A binder for this site faces a mixed chemical problem. The target, a gammaproteobacterial protein of the polyketide cyclase/dehydrase and lipid transport family, presents strands and loops where greasy side chains, exposed backbone and charged arginines lie close together. Covering one kind of group means accommodating the others.

Target sequence: MEFFAKTVCRANPQLIQHRVRIENLMSWCATIEAASGRGERGELLLPWGRFRVRREVIQSGVRFSLPGCPNATQWTITADQHLSGVRLHCTLNRTKITPDLRSQLEAFVAEWLAGLESGLQGSPIVRVGCEDAVCLSSFSGMG

Starting design, a 64-residue helical minibinder: MDLWEKMMRMFREGPEAYDRFMDEFYDEIDEDEDAYYYYDYENSEYMREFRRRFDAYYRKYYGE

Predicted complex (target, then binder):
């Protein structure tokens, strides 16, 4: 079972890999009530449970997975070098889920999309010499 | 009740007991990173052991 969301935010894969980290997941997704971690491993608290979380850098962005989750829930946040948008893809290894779980996952995806739109429209901060130097395109004067 | 529903019940009704199980399991059993990429995650050794241990723990907690 899969859920997709896409936004037109301008970001490349390197910005996603730099900015989206376990320790800041709750600032990206309001459904995540708490998160803590050591680079590629950590824990997170969701309305439906507390799980260990694993982060993987992938070619186009990042992947998160939840060891011990019976649904094999994982999600990716990806972009391309052409700045055509940012994609969220959430997958479960189940063919049937309860209406409550479906609603929770739909809300999870919606909150991720909202967080990506807000956080990535804030413009990568290359012009101020911050750690976002891999992002190509912060013309904050374009409005 | 399937495994997910049992976990959700315990998380809601006894979060300290849920946390003790999860902490103990994660401390004792190493993650099988490759299992996420295989078709049959539910039948992986990792998830079979999780289910076996959780089902026993659940029965003890609820007096079943």
């Amino acid at each position: 079972m899969e859920f997709f969301a896409k936004t037109v935010c301008r970001a490349n894969p390197q910005l996603i890999q730099h900015r989206v980290r376990i320790e800041n997941l709750m600032s990206w997704c309001a459904t995540i009530e708490a998160a803590s971690g050591r680079g590629e491993r950590g824990e997170l608290l969701l309305p439906w449970g507390r799980f260990r979380v694993r982060r993987e850098v992938i070619q186009s962005g990042v992947r998160f997975s939840l060891p011990g989750c019976p649904n094999a829930t994982q999600w990716t946040i990806t972009a391309d070098q052409h700045l055509s948008g940012v994609r969220l893809h959430c997958t479960l290894n189940r063919t049937k889920i309860t209406p409550d779980l479906r609603s929770q996952l739909e809300a999870f995806v919606a909150e991720w999309l909202a967080g990506l739109e807000s956080g990535l429209q804030g413009s990568p901060i290359v012009r101020v010499g911050c750690e976002d130097a891999v992002c190509l395109s912060s013309f904050s004067g374009m409005g | 009740m399937d495994l997910w529903e049992k976990m959700m019940r315990m998380f809601r009704e006894g979060p300290e007991a849920y946390d003790r199980f999860m902490d103990e399991f994660y401390d004792e059993i190493d993650e099988d990173e490759d299992a996420y990429y295989y078709y049959d995650y539910e039948n992986s050794e990792y998830m079979r052991e999780f289910r076996r241990r959780f089902d026993a723990y659940y029965r003890k907690y609820y007096g079943e």

Every structure and effect here is computed, and none comes from a binding measurement. Each candidate mutates the working design, the best binder so far, and is compared with it.

## F11L and M22Y

The binder's F11, in helix 1, rests on target L45, P47, W48 and G49, while M22, in helix 2, meets target F51. Are F11L and M22Y together enhancing, neutral or detrimental for affinity?

Prediction: Strongly detrimental. No reliable bound arrangement emerges. Either the lost ring at 11 or the added bulk at 22 could be responsible.

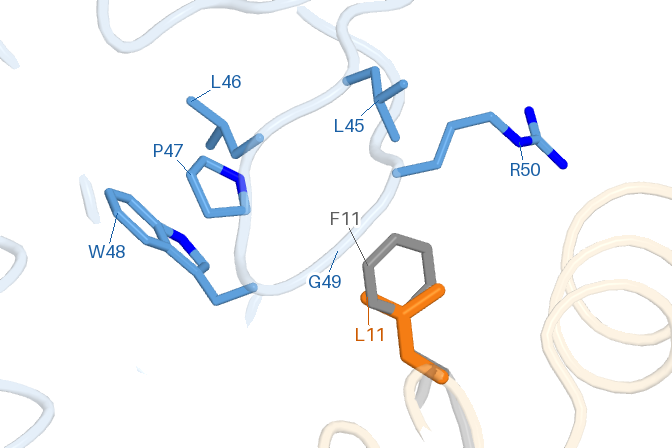
F11L overlaid on the earlier pose near target L45 to R50, with the old side chain gray, the new one orange and target residues blue. Each close-up shows one of several predicted models, with close polar atoms joined by dashes; the text goes by what most predictions agree on, which may be fewer bonds.

## M22Q

Would M22Q, changing only the methionine against target F51, outcompete the working design?

Prediction: No, it would plausibly lose by far. Its placement becomes uncertain. Glutamine is similar in length but polar, so this spot probably prefers a greasy chain.

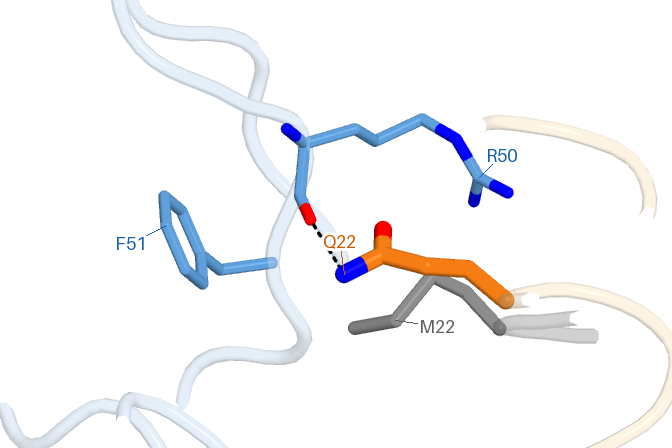
M22Q beside target R50 and F51.

## F11N and Y36F

F11 covers target L45 and its neighboring loop. Y36, in helix 3, lies against target S65, L66, P67, A72 and Q74 and hydrogen-bonds to L66's backbone. How do F11N and Y36F look for binding?

Prediction: Very poor. N11 only grazes the loop, F36 loses the hydrogen bond and A72, and binder Y18 drops its bond to target R50. Binder Y26 gains a backbone bond to target R52, apparently too little compensation.

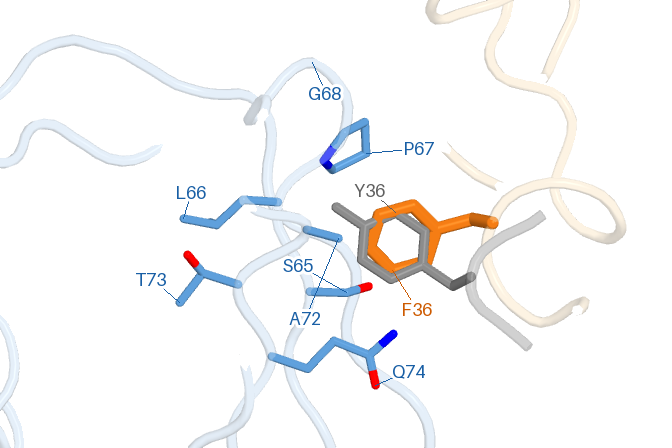
Y36F among target S65, L66, P67, A72 and Q74.

## Y18D

Y18, in helix 2, touches target G49 and R50 and hydrogen-bonds to R50's backbone. Does Y18D damage the interface?

Prediction: Yes, binding likely suffers badly. D18 makes no lasting contact, and binder Y36 loses target L66. An acid might seem suited to an arginine, but aspartate is probably too short here.

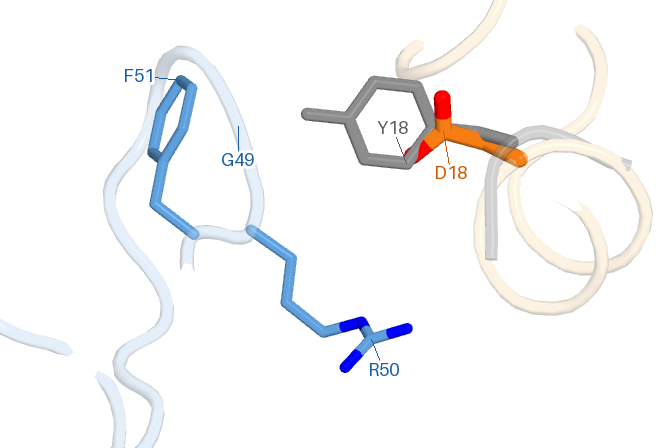
Y18D near target G49, R50 and F51.

## Y38F and E42D

Y38, in helix 3, has no consistent target contact, and loop residue E42 just brushes target N93 and R94. Do Y38F and E42D strengthen binding?

Prediction: Yes, and both enter the working design. D42 hydrogen-bonds to target N93, while F38 stays off the interface and binder W4 loses target F51. The shorter acid may be better positioned, though this pair cannot separate the credit.

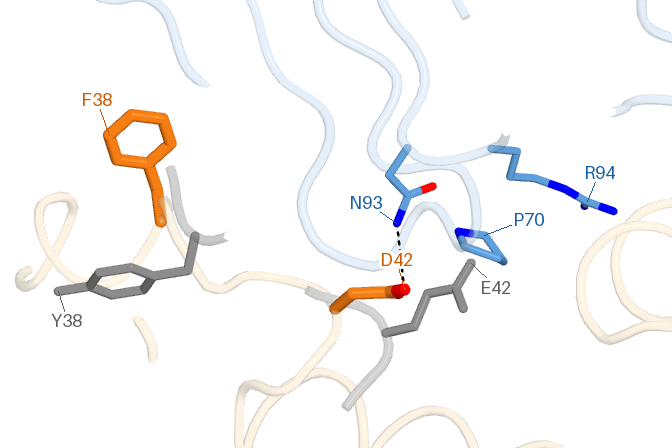
E42D and Y38F, with target P70, N93 and R94.

## D2S and Y26F

D2, near the N-terminus, now lacks a stable partner. Y26, in helix 2, lies on target F51 and R52 and hydrogen-bonds to the backbones of R52 and P67. What do D2S and Y26F do to binding?

Prediction: Negative, and sharply so. No dependable complex forms in the model. Removing tyrosine's bonding hydroxyl is the likelier cause, although D2S may contribute.

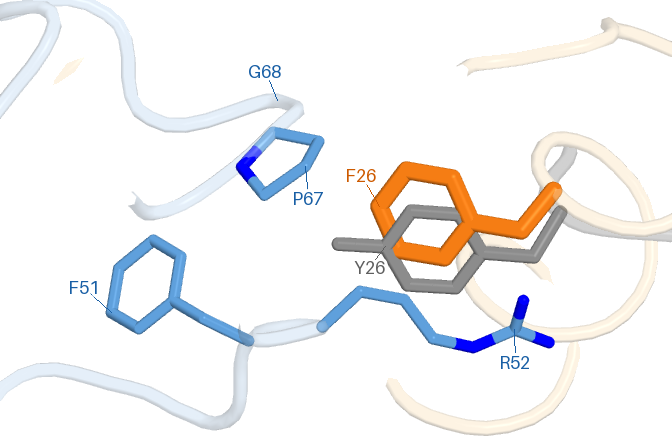
Y26F near target F51, R52, P67 and G68.

## F11T

F11 still spans target L45, P47, W48 and G49. Is F11T enhancing, neutral or detrimental?

Prediction: Severely detrimental, with no trustworthy pose. This single mutation shows that the position matters in itself. Small, polar threonine presumably cannot replace the ring's broad surface.

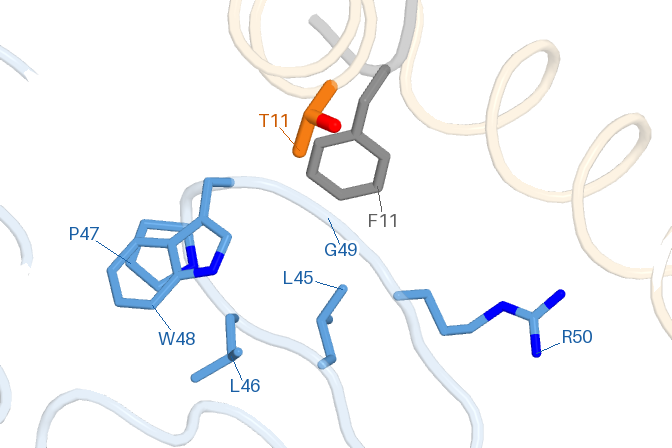
F11T beside target L45 to R50.

## E31K and E33K

Loop residue E31 forms salt bridges with target R52 and R54 and touches P67. E33, in helix 3, skims R54. Would E31K with E33K outcompete the working design?

Prediction: No, it would plausibly trail far behind. The binder finds no convincing position, probably because two positive charges now face arginines.

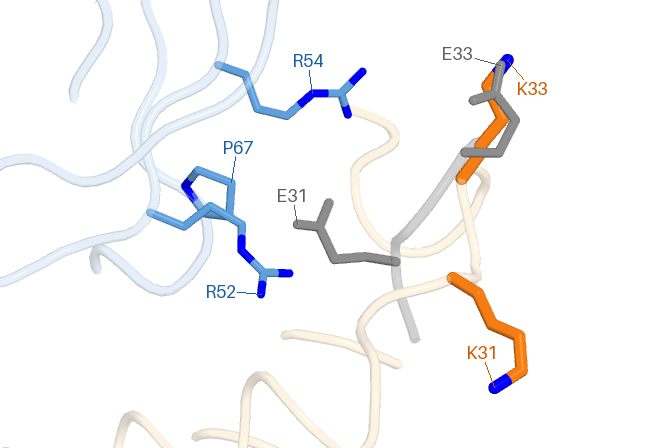
E31K and E33K overlaid on the earlier pose, near target R52, R54 and P67.

## Y18E and M22W

Y18 holds target G49 and R50, while M22 now only lightly touches R50 and F51. How do Y18E and M22W look?

Prediction: Very poor, with the binding geometry unresolved. Glutamate lacks tyrosine's flat face and tryptophan may crowd the site, but their effects are entangled.

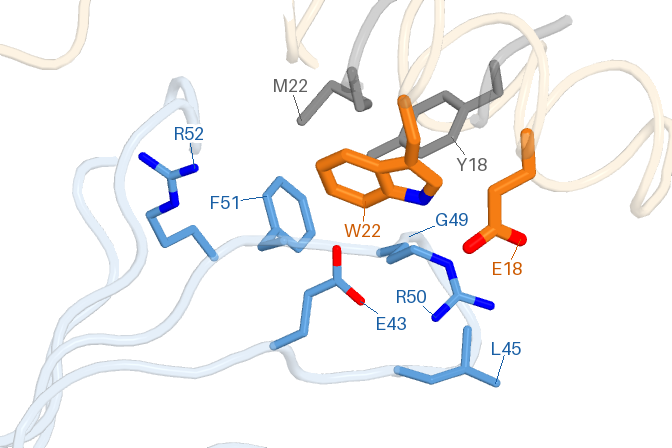
M22W and Y18E overlaid on the earlier pose, near target E43, L45 and G49 to R52.

## D42N and F50H

D42 hydrogen-bonds to target N93, and the binder's F50, in helix 4, sits on target G68. Do D42N and F50H harm the interface?

Prediction: Yes, likely a great deal. No credible pose remains. One mutation removes a charge and the other makes a greasy ring polar, and either could matter.

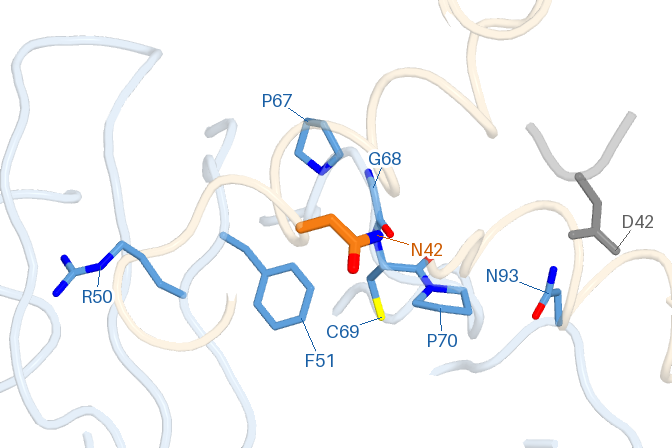
D42N overlaid on the earlier pose, with target residues including P70 and N93.

## D42T and F50N

These are the same two contacts, with target N93 and G68. Do D42T and F50N strengthen binding?

Prediction: No, it gets much weaker, and docking is again uncertain. Glycine leaves backbone exposed for a ring to lie on, which asparagine may cover poorly. The missing acid is an equally open explanation.

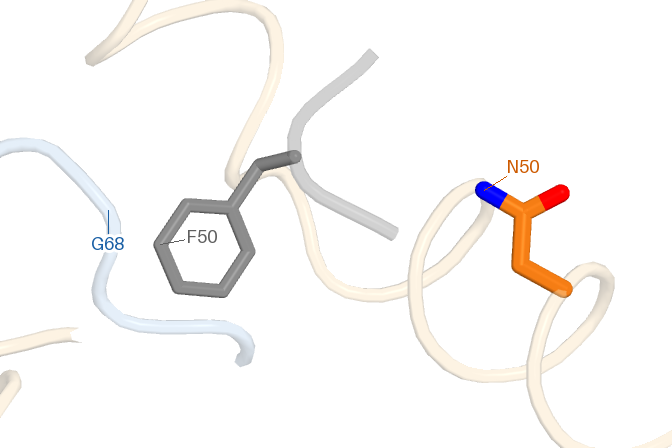
F50N overlaid on the earlier pose beside target G68.

## F11R and E24S

F11 lies over the target's W48 loop, whereas E24, in helix 2, has no regular partner. What is the effect of F11R with E24S on binding?

Prediction: Heavily negative, with no well-defined complex. Placing a charge on that nonpolar patch is the probable cause, consistent with the other F11 replacements.

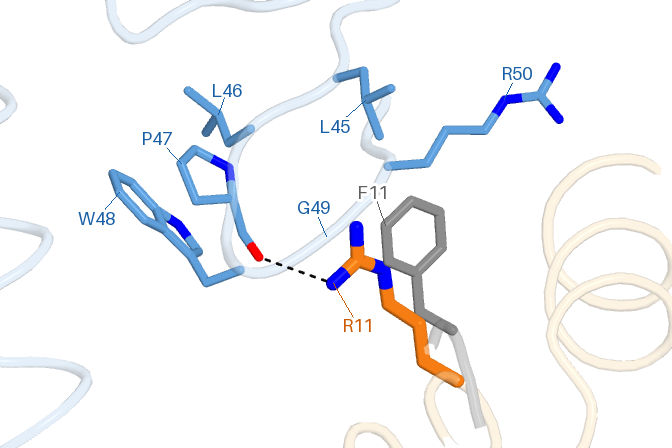
F11R near target L45 to R50.

## D42M

D42's partner is target N93. Is D42M alone enhancing, neutral or detrimental?

Prediction: Highly detrimental. The model cannot place the binder reliably. Methionine offers neither charge nor comparable hydrogen bonding, suggesting that this loop position needs aspartate's polar chemistry.

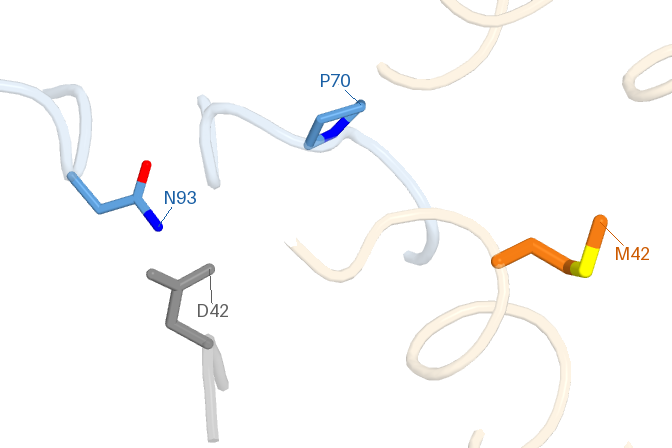
D42M overlaid on the earlier pose, near target P70 and N93.

## Y18H and F50Q

Y18 contacts target G49 and R50, and binder F50 covers target G68. Would Y18H with F50Q outcompete the working design?

Prediction: No, it would plausibly lose heavily. H18 keeps the backbone bond and adds target F51, but Q50 disengages and the binder shifts. Despite new contacts elsewhere, binder W4 loses target P70 and binder E31 its bridge to R52. Suspicion falls on F50Q, without proof.

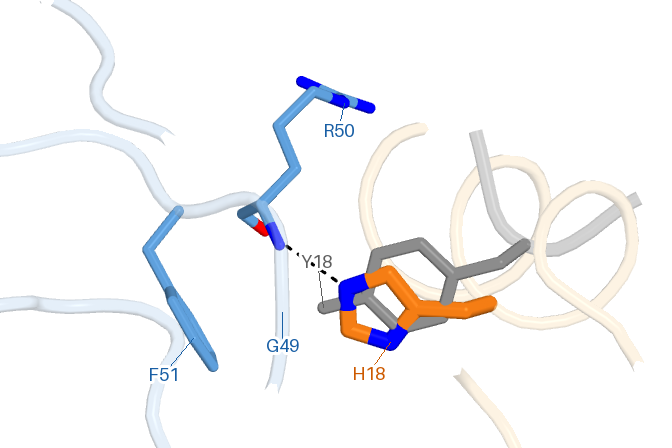
Y18H beside target G49, R50 and F51.

## E24S and K60E

Neither E24 in helix 2 nor K60 in helix 4 steadily touches the target. How do E24S and K60E look for binding?

Prediction: Promising. Binding improves, and both are carried forward. They remain off the interface, while binder Y36 gains a hydrogen bond to target T73's backbone. Their own contacts do not explain the gain.

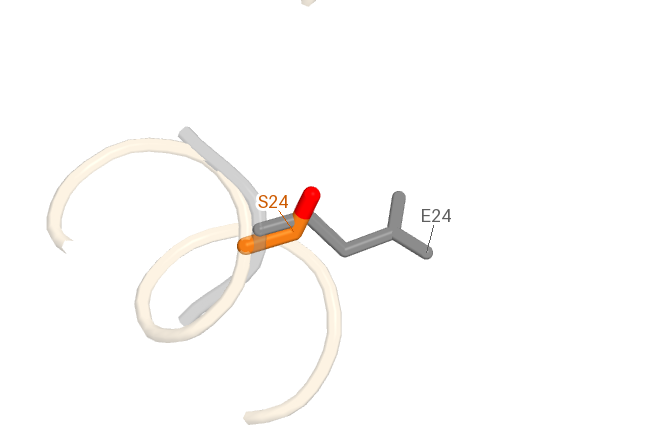
E24S, with no target residue close enough to draw.

## Y26W and Y46F

Y26 touches target F51, R52 and P67, hydrogen-bonding to the last two. Y46, in helix 4, rests on P67. Do Y26W and Y46F damage the interface?

Prediction: Yes, binding likely suffers. F46 adds target G68, but W26 loses F51 and the hydrogen bonds, and binder D19 loses contacts with target R50. As with Y26F, the missing hydroxyl is a plausible cause.

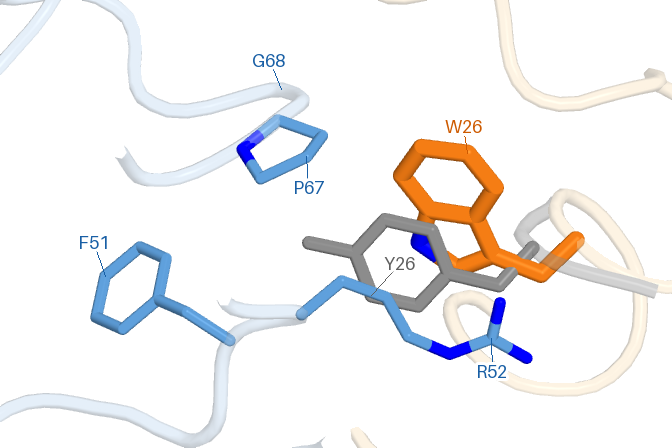
Y26W among target F51, R52, P67 and G68.

## D42E

D42 now has both a hydrogen bond to target N93 and a salt bridge to R94. Does D42E, restoring the original residue, strengthen binding?

Prediction: No, binding weakens. E42 merely brushes N93, and binder Y26 and Y36 each lose a contact. The charge is unchanged, so length seems to matter, supporting a role for E42D in the earlier gain.

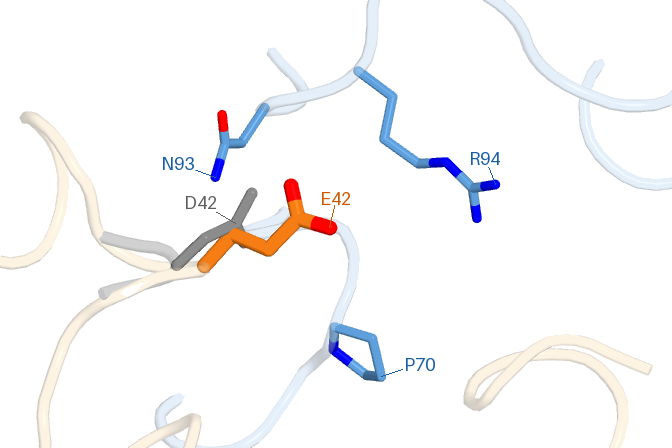
D42E near target P70, N93 and R94.

## M8Q

M8, in helix 1, leans on target W48. What does M8Q do to binding?

Prediction: Positive, so it joins the working design. Q8 keeps that contact and adds a hydrogen bond to W48's backbone. This apparently outweighs losing the bonds from binder Y36 to target T73 and binder D42 to target N93.

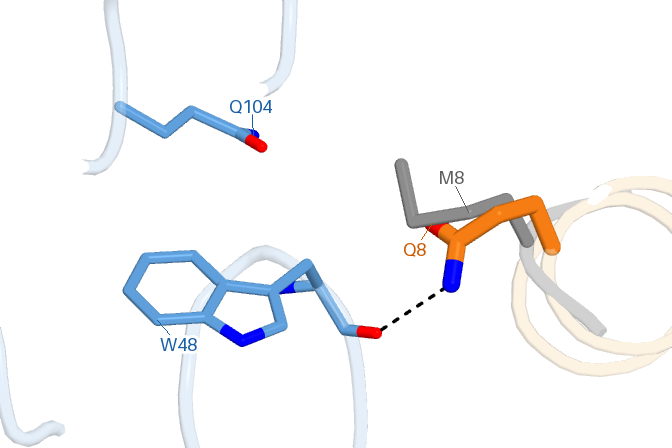
M8Q with target W48 and Q104.

## M7I and E33K

M7, in helix 1, touches target F51 and P70, and E33 now forms salt bridges with target R41 and R54. Are M7I and E33K enhancing, neutral or detrimental?

Prediction: Detrimental. I7 keeps only P70, and K33 has no lasting contact. Shorter reach and reversed charge may both contribute.

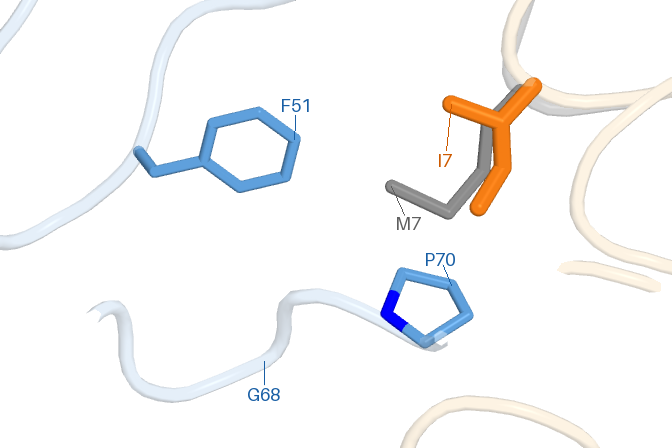
M7I near target F51, G68 and P70.

## What the target wants

The best design carries M8Q, E24S, Y38F, E42D and K60E, and is predicted to bind far better than the start.

Final sequence: MDLWEKMQRMFREGPEAYDRFMDSFYDEIDEDEDAYYFYDYDNSEYMREFRRRFDAYYREYYGE

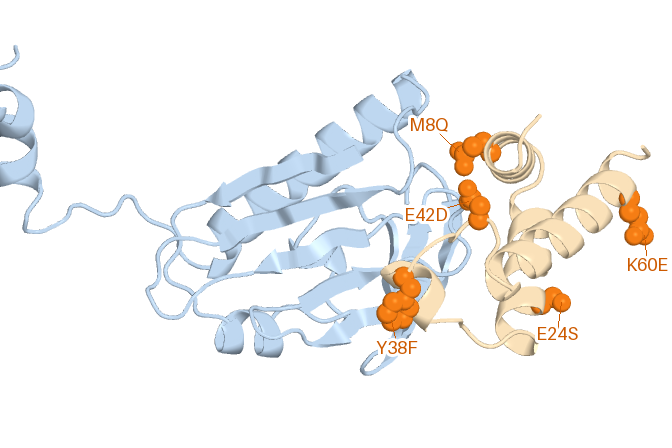
The final complex, with the target pale blue, the binder pale orange and changed side chains as orange spheres.

The predictions favor a large nonpolar ring at binder position 11, over target L45, W48 and G49, and methionine at 22, against F51. They also favor side chains that both pack and bond to target backbone: Q8 at W48 and Y18 at R50. Binder Y26 and Y36 do likewise, while M7 and F50 supply greasy contacts, though these four were only changed in pairs. Binder W4, never mutated, adds broad packing.

Acids appear to suit the target's arginines, with binder E31 and E33 facing R41 and R54, and a short aspartate at 42 facing R94. The predictions argue against lysines at 31 and 33, small or charged residues at 11, acids at 18, glutamine at 22, and longer or greasy residues at 42.